# Minibinder design against a bacterial DUF2203 family protein

The target is a DUF2203 family protein from bacteria.

Target sequence: MSNVFHINSRRTFSEDDARSLLPVVRRITDQAVRSSSEIQEQLRWVPKEEALYHRLTKQLESIIRTWASKISRLGCGPRGIWLVDFDAGNGWFSWRYGDDDLNFFTSNQISRGVASSAFEELLS

Starting binder sequence: MSKEEKEELVEKFNYMFRLYKIFMKILYEQSKDPNSEELYKKKLKELENEFEEAMKEMLEKSQ

The two are predicted to dock like this:
Amino acid sequence: MSNVFHINSRRTFSEDDARSLLPVVRRITDQAVRSSSEIQEQLRWVPKEEALYHRLTKQLESIIRTWASKISRLGCGPRGIWLVDFDAGNGWFSWRYGDDDLNFFTSNQISRGVASSAFEELLS
Amino acid sequence: MSKEEKEELVEKFNYMFRLYKIFMKILYEQSKDPNSEELYKKKLKELENEFEEAMKEMLEKSQ
């Protein structure tokens, strides 16, 4: 069975619950950001043809899988790099690395997509 | 924006893009949808286009 980013669909969050958990989410994400940044700095100097390039890329993949797994175990949804959703039932709270606070979205709004999240972070 | 600041911005953009590609690969590998490979390739193309446009805009603004 393939490894799935499990969000336990039964966990929903009040605003207070999400805010209480946010420091843990920040810490987990900060560790992943720092670890991935270190690997990416090494990749600048490694040609794509080298075996080291493949090994470092696998390390990045492992970092992302570990991050997503830890976020999922908290009952949260890892939705992008480094984007986390907290299901609230009638919508969701969203947080991405660099945000000061949670943002709330209703079910009739377009969720933060992978590409649009990348734009927002790069432009900030 | 200085040349150094521009180079840092481009580098940060490329770092983020690499991570997003890996994340999408992971999601594709875990999908149960029989059309998931086609969907992955379509989404990856969309992501590449969006990142290219964002890079172009940043470089134009950094005169």

All structures here are computed, and every effect on binding is a prediction rather than a measurement.

## Trial 1

Mutating binder Leu19 to Lys and Phe23 to Ile leaves the predicted hold on the target far looser than that of the parent, the starting design. Leu19 sits among target Gln40, Leu60, Ile64, Ile81 and Trp82, while Phe23 lies along target Arg79 to Ile81. The variant cannot be placed reliably, so a penalty for burying lysine is only a guess.

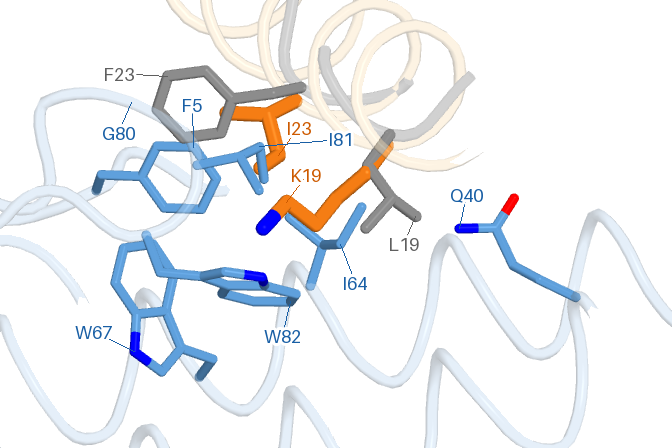
Leu19 to Lys and Phe23 to Ile overlaid on the parent's pose near target Ile64 and Ile81, with old side chains gray, new ones orange and target residues blue. The close-ups each come from a single predicted structure, whose polar contacts are dashed; some don't hold up in repeat predictions, and the text doesn't count them.

## Trial 2

The sequence containing Glu50 to Phe is predicted to bind about as tightly as the parent. This second-helix position gives up target Ala115 and only grazes Leu122, so the ring probably buries little surface.

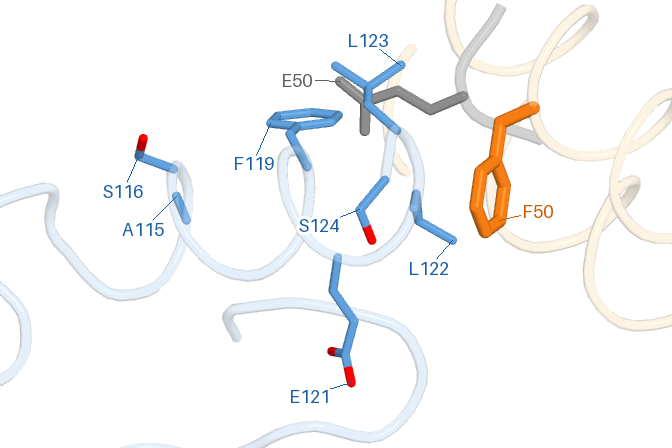
Glu50 to Phe near target Ala115 and Leu122.

## Trial 3

With Tyr15 to Met and Tyr20 to Thr, predicted recognition improves, and this variant becomes the parent. Met15 keeps target Gln40 and Arg44 but loses a hydrogen bond to Glu41. Thr20 gives up most of tyrosine's packing and its hydrogen bonds to the target backbone at Ile81 and Val114. These losses do not explain the gain, though binder Gln30 now reaches target Phe5.

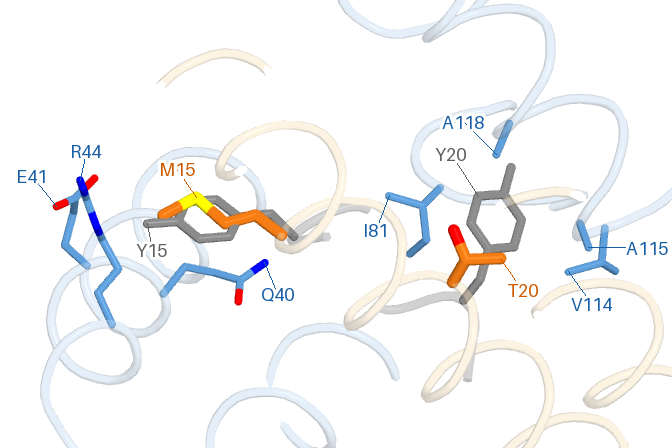
Tyr15 to Met and Tyr20 to Thr near target Gln40, Ile81 and Val114.

## Trial 4

The variant with Leu19 to Tyr, Ile22 to Thr, Leu27 to Met and Ala54 to Val is judged far worse in predicted binding. Tyr19 keeps leucine's neighbors and hydrogen bonds to target Ser36, but binder Met15, Met16 and Phe23 each lose packing, suggesting that the ring crowds the helix. The smaller Thr22 also loses target Leu60.

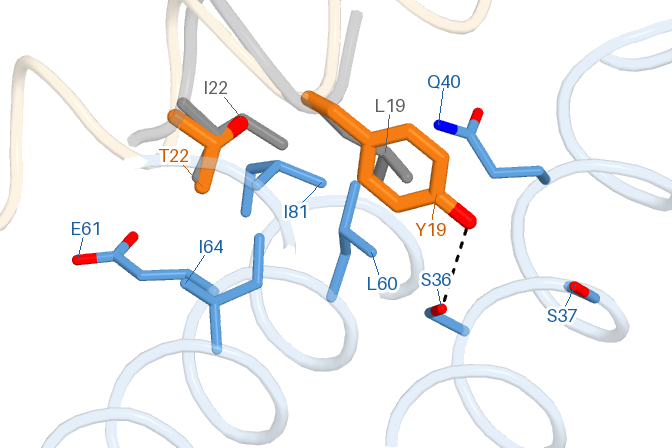
Leu19 to Tyr and Ile22 to Thr near target Ser36, Leu60 and Ile64.

## Trial 5

In a word, the prediction for Phe13 to Ile is neutral. Packing against target Leu122 fades to a light touch on Phe119 and Leu122, so the ring appears dispensable.

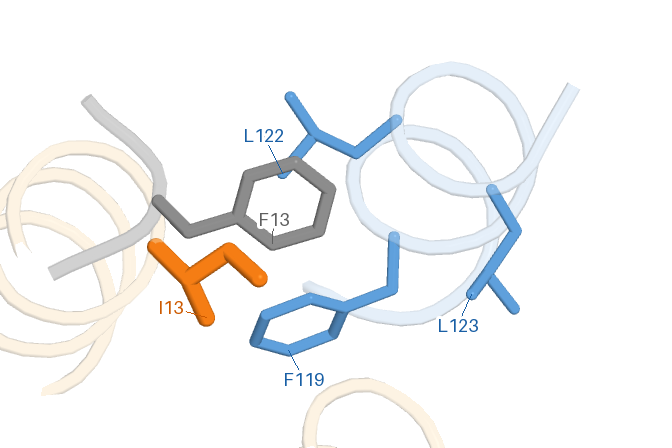
Phe13 to Ile near target Phe119 and Leu122.

## Trial 6

For Glu8 to Met, Met16 to Glu, Leu19 to Ala and Lys32 to Tyr, predicted affinity is similar to the parent's. Ala19 retains only target Ile81, while Glu16 exchanges hydrophobic packing for a salt bridge to target Arg96, which may compensate. Met8 and Tyr32 make no lasting contact.

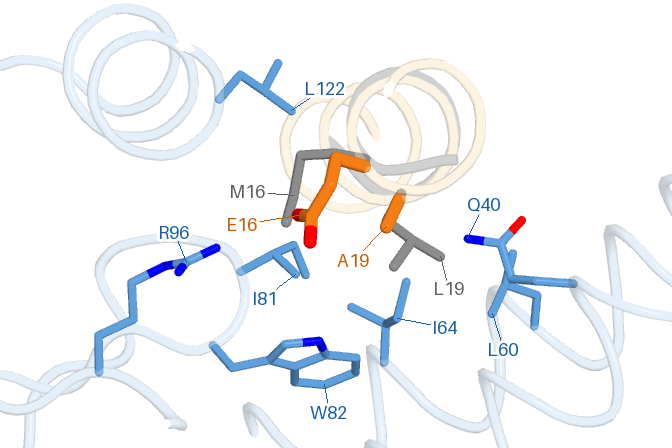
Leu19 to Ala and Met16 to Glu near target Ile81 and Arg96.

## Trial 7

Leu19 to Ser, Leu27 to Ala, Leu47 to Phe and Phe51 to His leave the modelled hold about as it was. Ser19 touches target Ile81 and hydrogen bonds to Gln40, suggesting that this pocket has a usable polar rim. The other mutated positions let go of target Phe5, Ala115 and Phe119, although binder Phe23 picks up target Phe5.

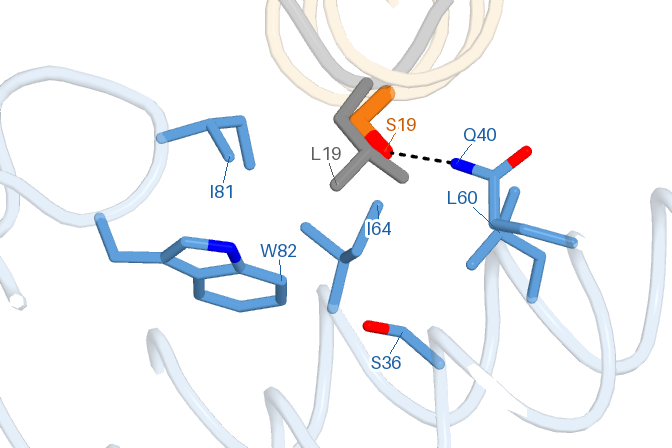
Leu19 to Ser near target Gln40 and Ile81.

## Trial 8

The sequence containing Phe13 to Gly and Phe51 to Asp is expected to bind more loosely. The rings' contacts with target Leu122 and Phe119 vanish, and the binder shifts position. Glycine may weaken the helix, and aspartate may be a poor match for this nonpolar patch.

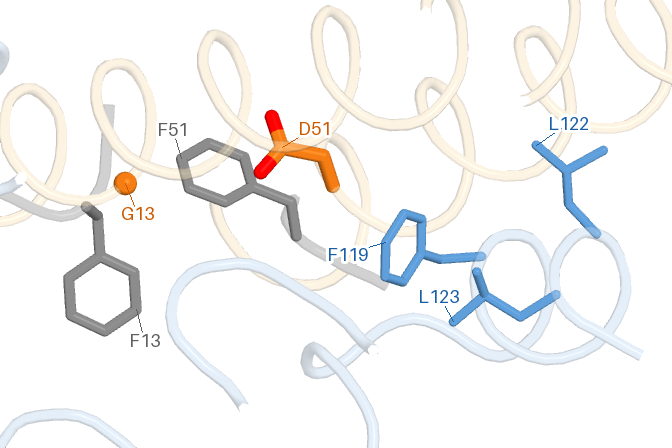
Phe13 to Gly and Phe51 to Asp near target Phe119 and Leu122.

## Trial 9

With Phe13 to Met and Arg18 to Trp, computed recognition is poorer than in the parent. Met13 still meets target Leu122. Trp18 rests on target Thr57 and Leu60 but lacks arginine's hydrogen bond to Gln40, and binder Leu19 loses target Ile64 and Trp82. The bulky indole may disturb its neighbor's seating.

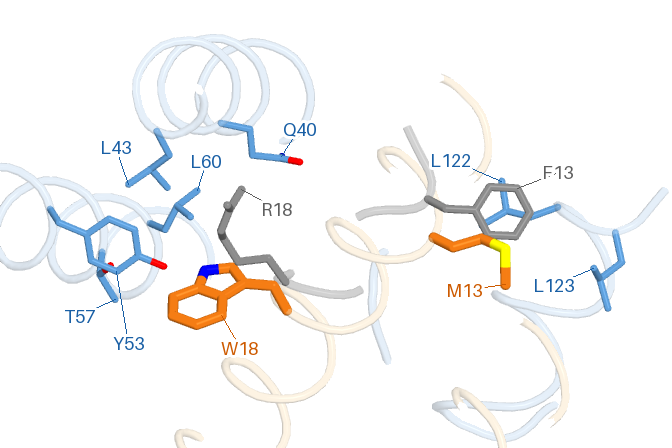
Arg18 to Trp and Phe13 to Met near target Gln40, Leu60 and Leu122.

## Trial 10

Against the parent, Phe13 to Tyr with Ile22 to Lys is judged worse in predicted binding. Tyr13 only brushes target Leu122. Lys22 forms a salt bridge with target Glu61 but leaves Leu60 and Ile64, and the charge pair apparently cannot replace that hydrophobic packing.

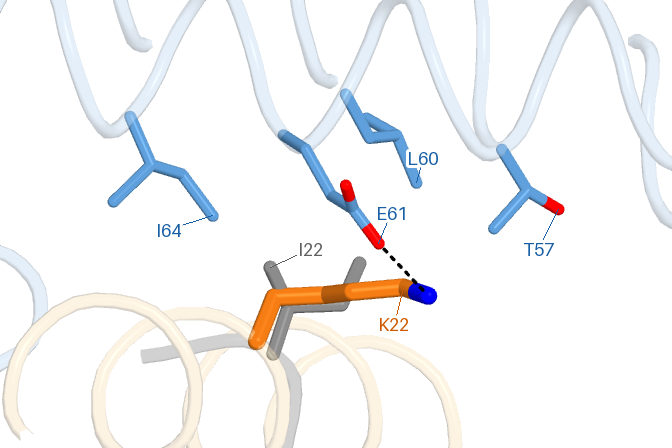
Ile22 to Lys near target Leu60, Glu61 and Ile64.

## Trial 11

The prediction for Met16 to Tyr, Phe23 to Leu, Ile26 to Leu and Gln30 to Ile is, in short, far worse. Leu23 gains target Trp67 but loses Arg79 and Val114. Leu26 keeps only target Arg65, and Ile30 leaves target Val4 and Phe5. Thinner packing along the helix probably outweighs Tyr16's new hydrogen bond to the backbone of target Ile81.

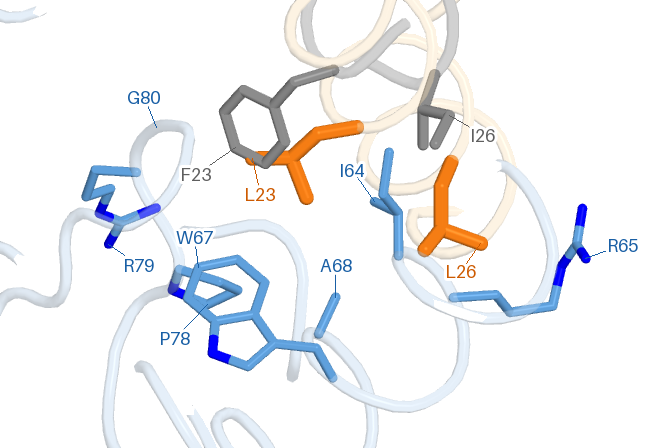
Phe23 to Leu and Ile26 to Leu near target Ile64, Arg65 and Arg79.

## Trial 12

For Phe13 to Tyr alone, computed affinity is similar to the parent's. Either ring lies against target Leu122. This points to Lys22 as the likely liability in trial 10.

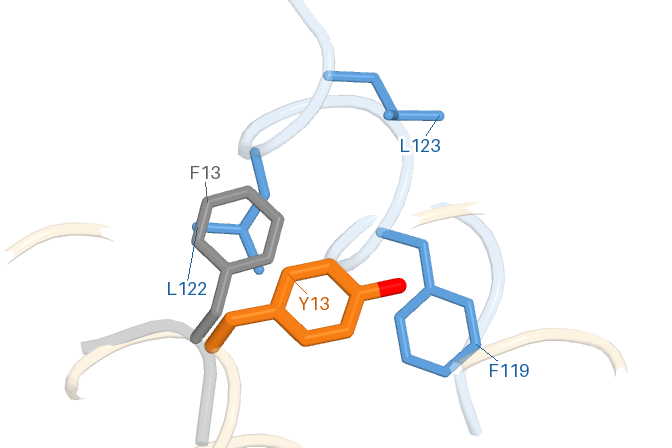
Phe13 to Tyr near target Leu122.

## Trial 13

Glu11 to Trp, Arg18 to Asn, Ile22 to Arg and Leu47 to Val leave the predicted hold looser. Trp11 and Val47 keep their predecessors' partners, but Asn18 loses target Gln40, Leu43 and Leu60. Arg22, like lysine, trades target Leu60 and Ile64 for a salt bridge to Glu61. Either loss could contribute.

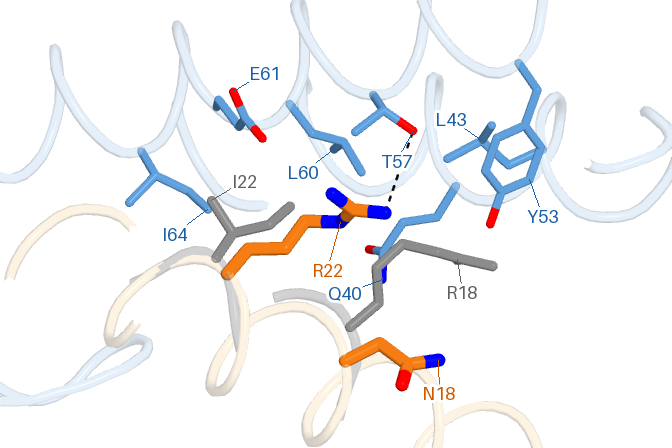
Ile22 to Arg and Arg18 to Asn near target Gln40, Leu60 and Glu61.

## Trial 14

The sequence containing Leu27 to Ala is modelled to bind with essentially unchanged tightness. Its contact with target Phe5 disappears while binder Phe13 gains target Phe119, so the loss seems minor or offset.

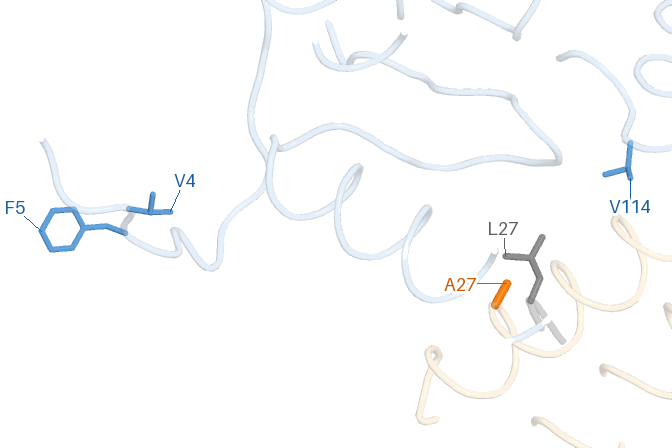
Leu27 to Ala near target Val4 and Phe5.

## Trial 15

With Leu19 to Phe and Glu50 to Met, predicted recognition is poorer. Met50 moves from target Phe119 to Leu123. Phe19 extends to target Ser36, while binder Met15, Met16 and Arg18 lose packing. The resemblance to Tyr19 suggests that the pocket accommodates a ring poorly.

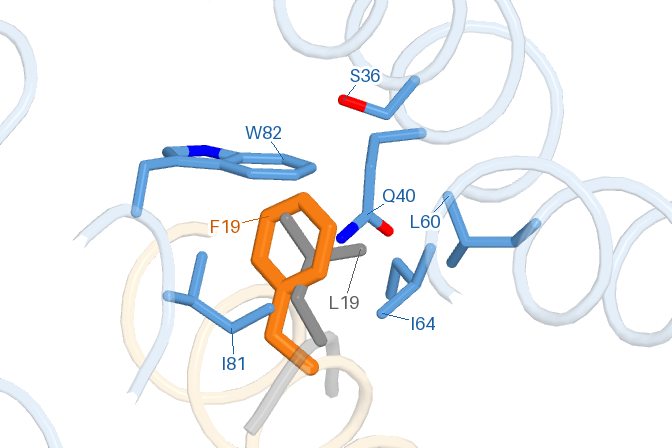
Leu19 to Phe near target Ser36, Ile64 and Trp82.

## Trial 16

The Phe17 to Tyr variant is judged better in predicted binding and becomes the parent. Phe17 has no stable target contact, whereas Tyr17 rests on target Phe119. Binder Phe13 also gains target Phe119, binder Glu57 reaches target Leu123, and binder Glu50 hydrogen bonds to the backbone of target Ser116. The added hydroxyl may help both helices settle against this end of the target.

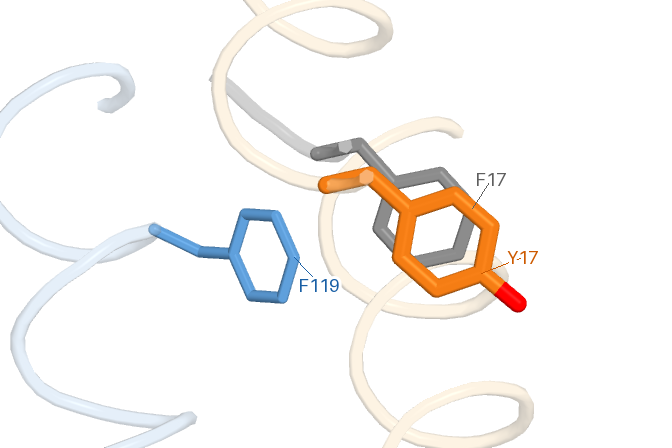
Phe17 to Tyr beside target Phe119.

## Trial 17

The predicted effect of Gln30 to Ile is best summed up as neutral. Ile30 leaves target Val4 and Phe5, and binder Ile26 also loses Phe5. These contacts seem peripheral, which directs suspicion in trial 11 toward the other mutations.

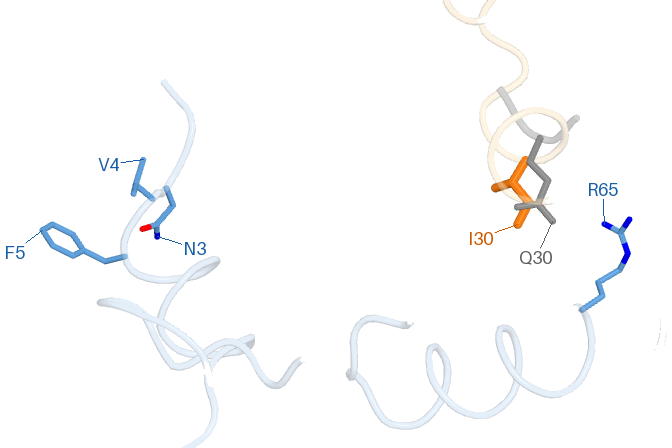
Gln30 to Ile near target Val4 and Phe5.

## Trial 18

For Glu11 to Phe, Phe13 to Ile, Leu19 to Met and Phe51 to Ala, predicted affinity is higher, and all four carry into the new parent. Flexible Met19 keeps the pocket's contacts except target Trp82. Phe11 covers target Gln40 as well as Arg44, while Ile13 and Ala51 still touch target Phe119. Binder Arg18 gains a hydrogen bond to target Tyr53 and binder Phe23 reaches target Trp67, although Tyr17 loses its contact. No single mutation can be credited.

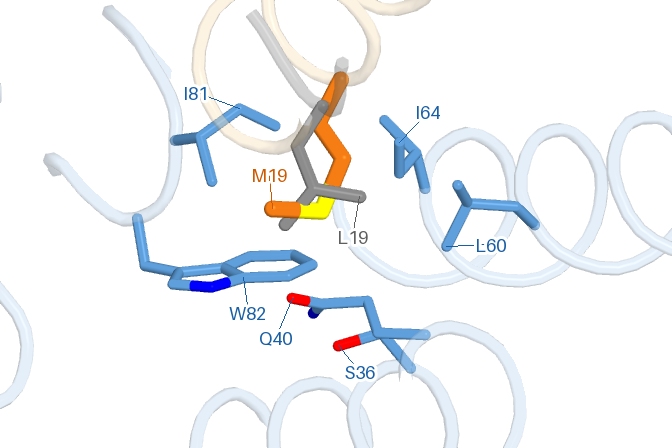
Leu19 to Met near target Gln40, Leu60, Ile64 and Ile81.

## Trial 19

Lys12 to Arg, Arg18 to Leu, Met19 to Glu and Leu27 to Met leave the predicted hold about as it was, so the parent stays. Glu19 hydrogen bonds to target Ser36 and Gln40, which may ease the burial of its charge. Leu18 swaps hydrogen bonds for packing on target Leu60. Arg12 keeps target Leu122 but approaches the like-charged Arg44, and Met27 loses target Phe5 and Ile7.

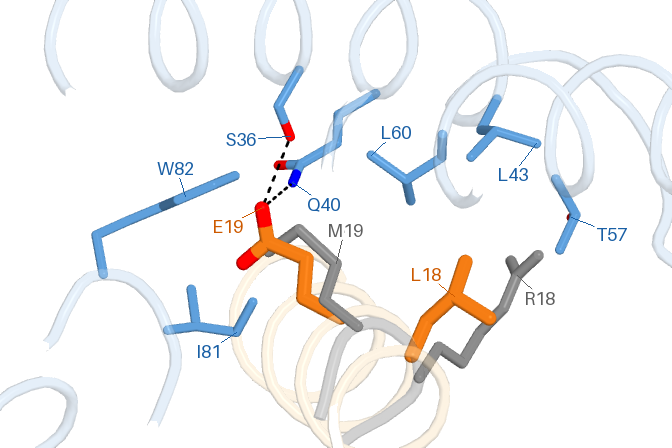
Met19 to Glu and Arg18 to Leu near target Ser36, Gln40 and Leu60.

## Final design

The best design comes from trial 18 and is predicted to bind far better than the start. It carries Phe11, Ile13, Met15, Tyr17, Met19, Thr20 and Ala51.

Final binder sequence: MSKEEKEELVFKINMMYRMTKIFMKILYEQSKDPNSEELYKKKLKELENEAEEAMKEMLEKSQ

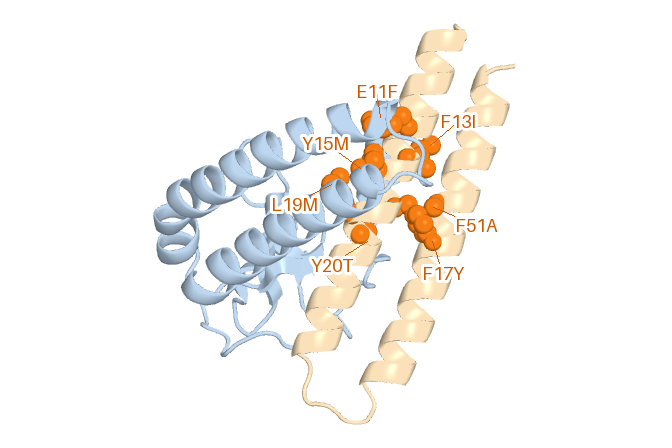
The final complex, with the target pale blue, the binder pale orange and side chains that differ from the start as orange spheres.

## What the predictions favor

The binder's first helix carries the central interface, with positions 19, 22, 23 and 26 gathered around target Ile64 and nearby Leu60 and Ile81. The predictions favor methionine or leucine at 19, though alanine, serine and glutamate are tolerated in combination. They favor keeping hydrophobic Ile22, Phe23 and Ile26, flanked by hydrogen bonds from Arg18 and by salt bridges from binder Lys25 and Glu29 to target Glu61 and Arg65.

The second helix and binder position 13 cover target Phe119 and Leu123, where modest nonpolar side chains at 13 and 51 can suffice. Tyrosine at 17 is favored on its own, and Met15 and Thr20 as a pair, while positions 27 and 30 tolerate change.

The changes to avoid, all inferred from combined mutations, are an aromatic ring or lysine at 19, a long positive side chain at 22, tryptophan at 18, glycine at 13 with aspartate at 51, and replacing Phe23 with a smaller aliphatic residue.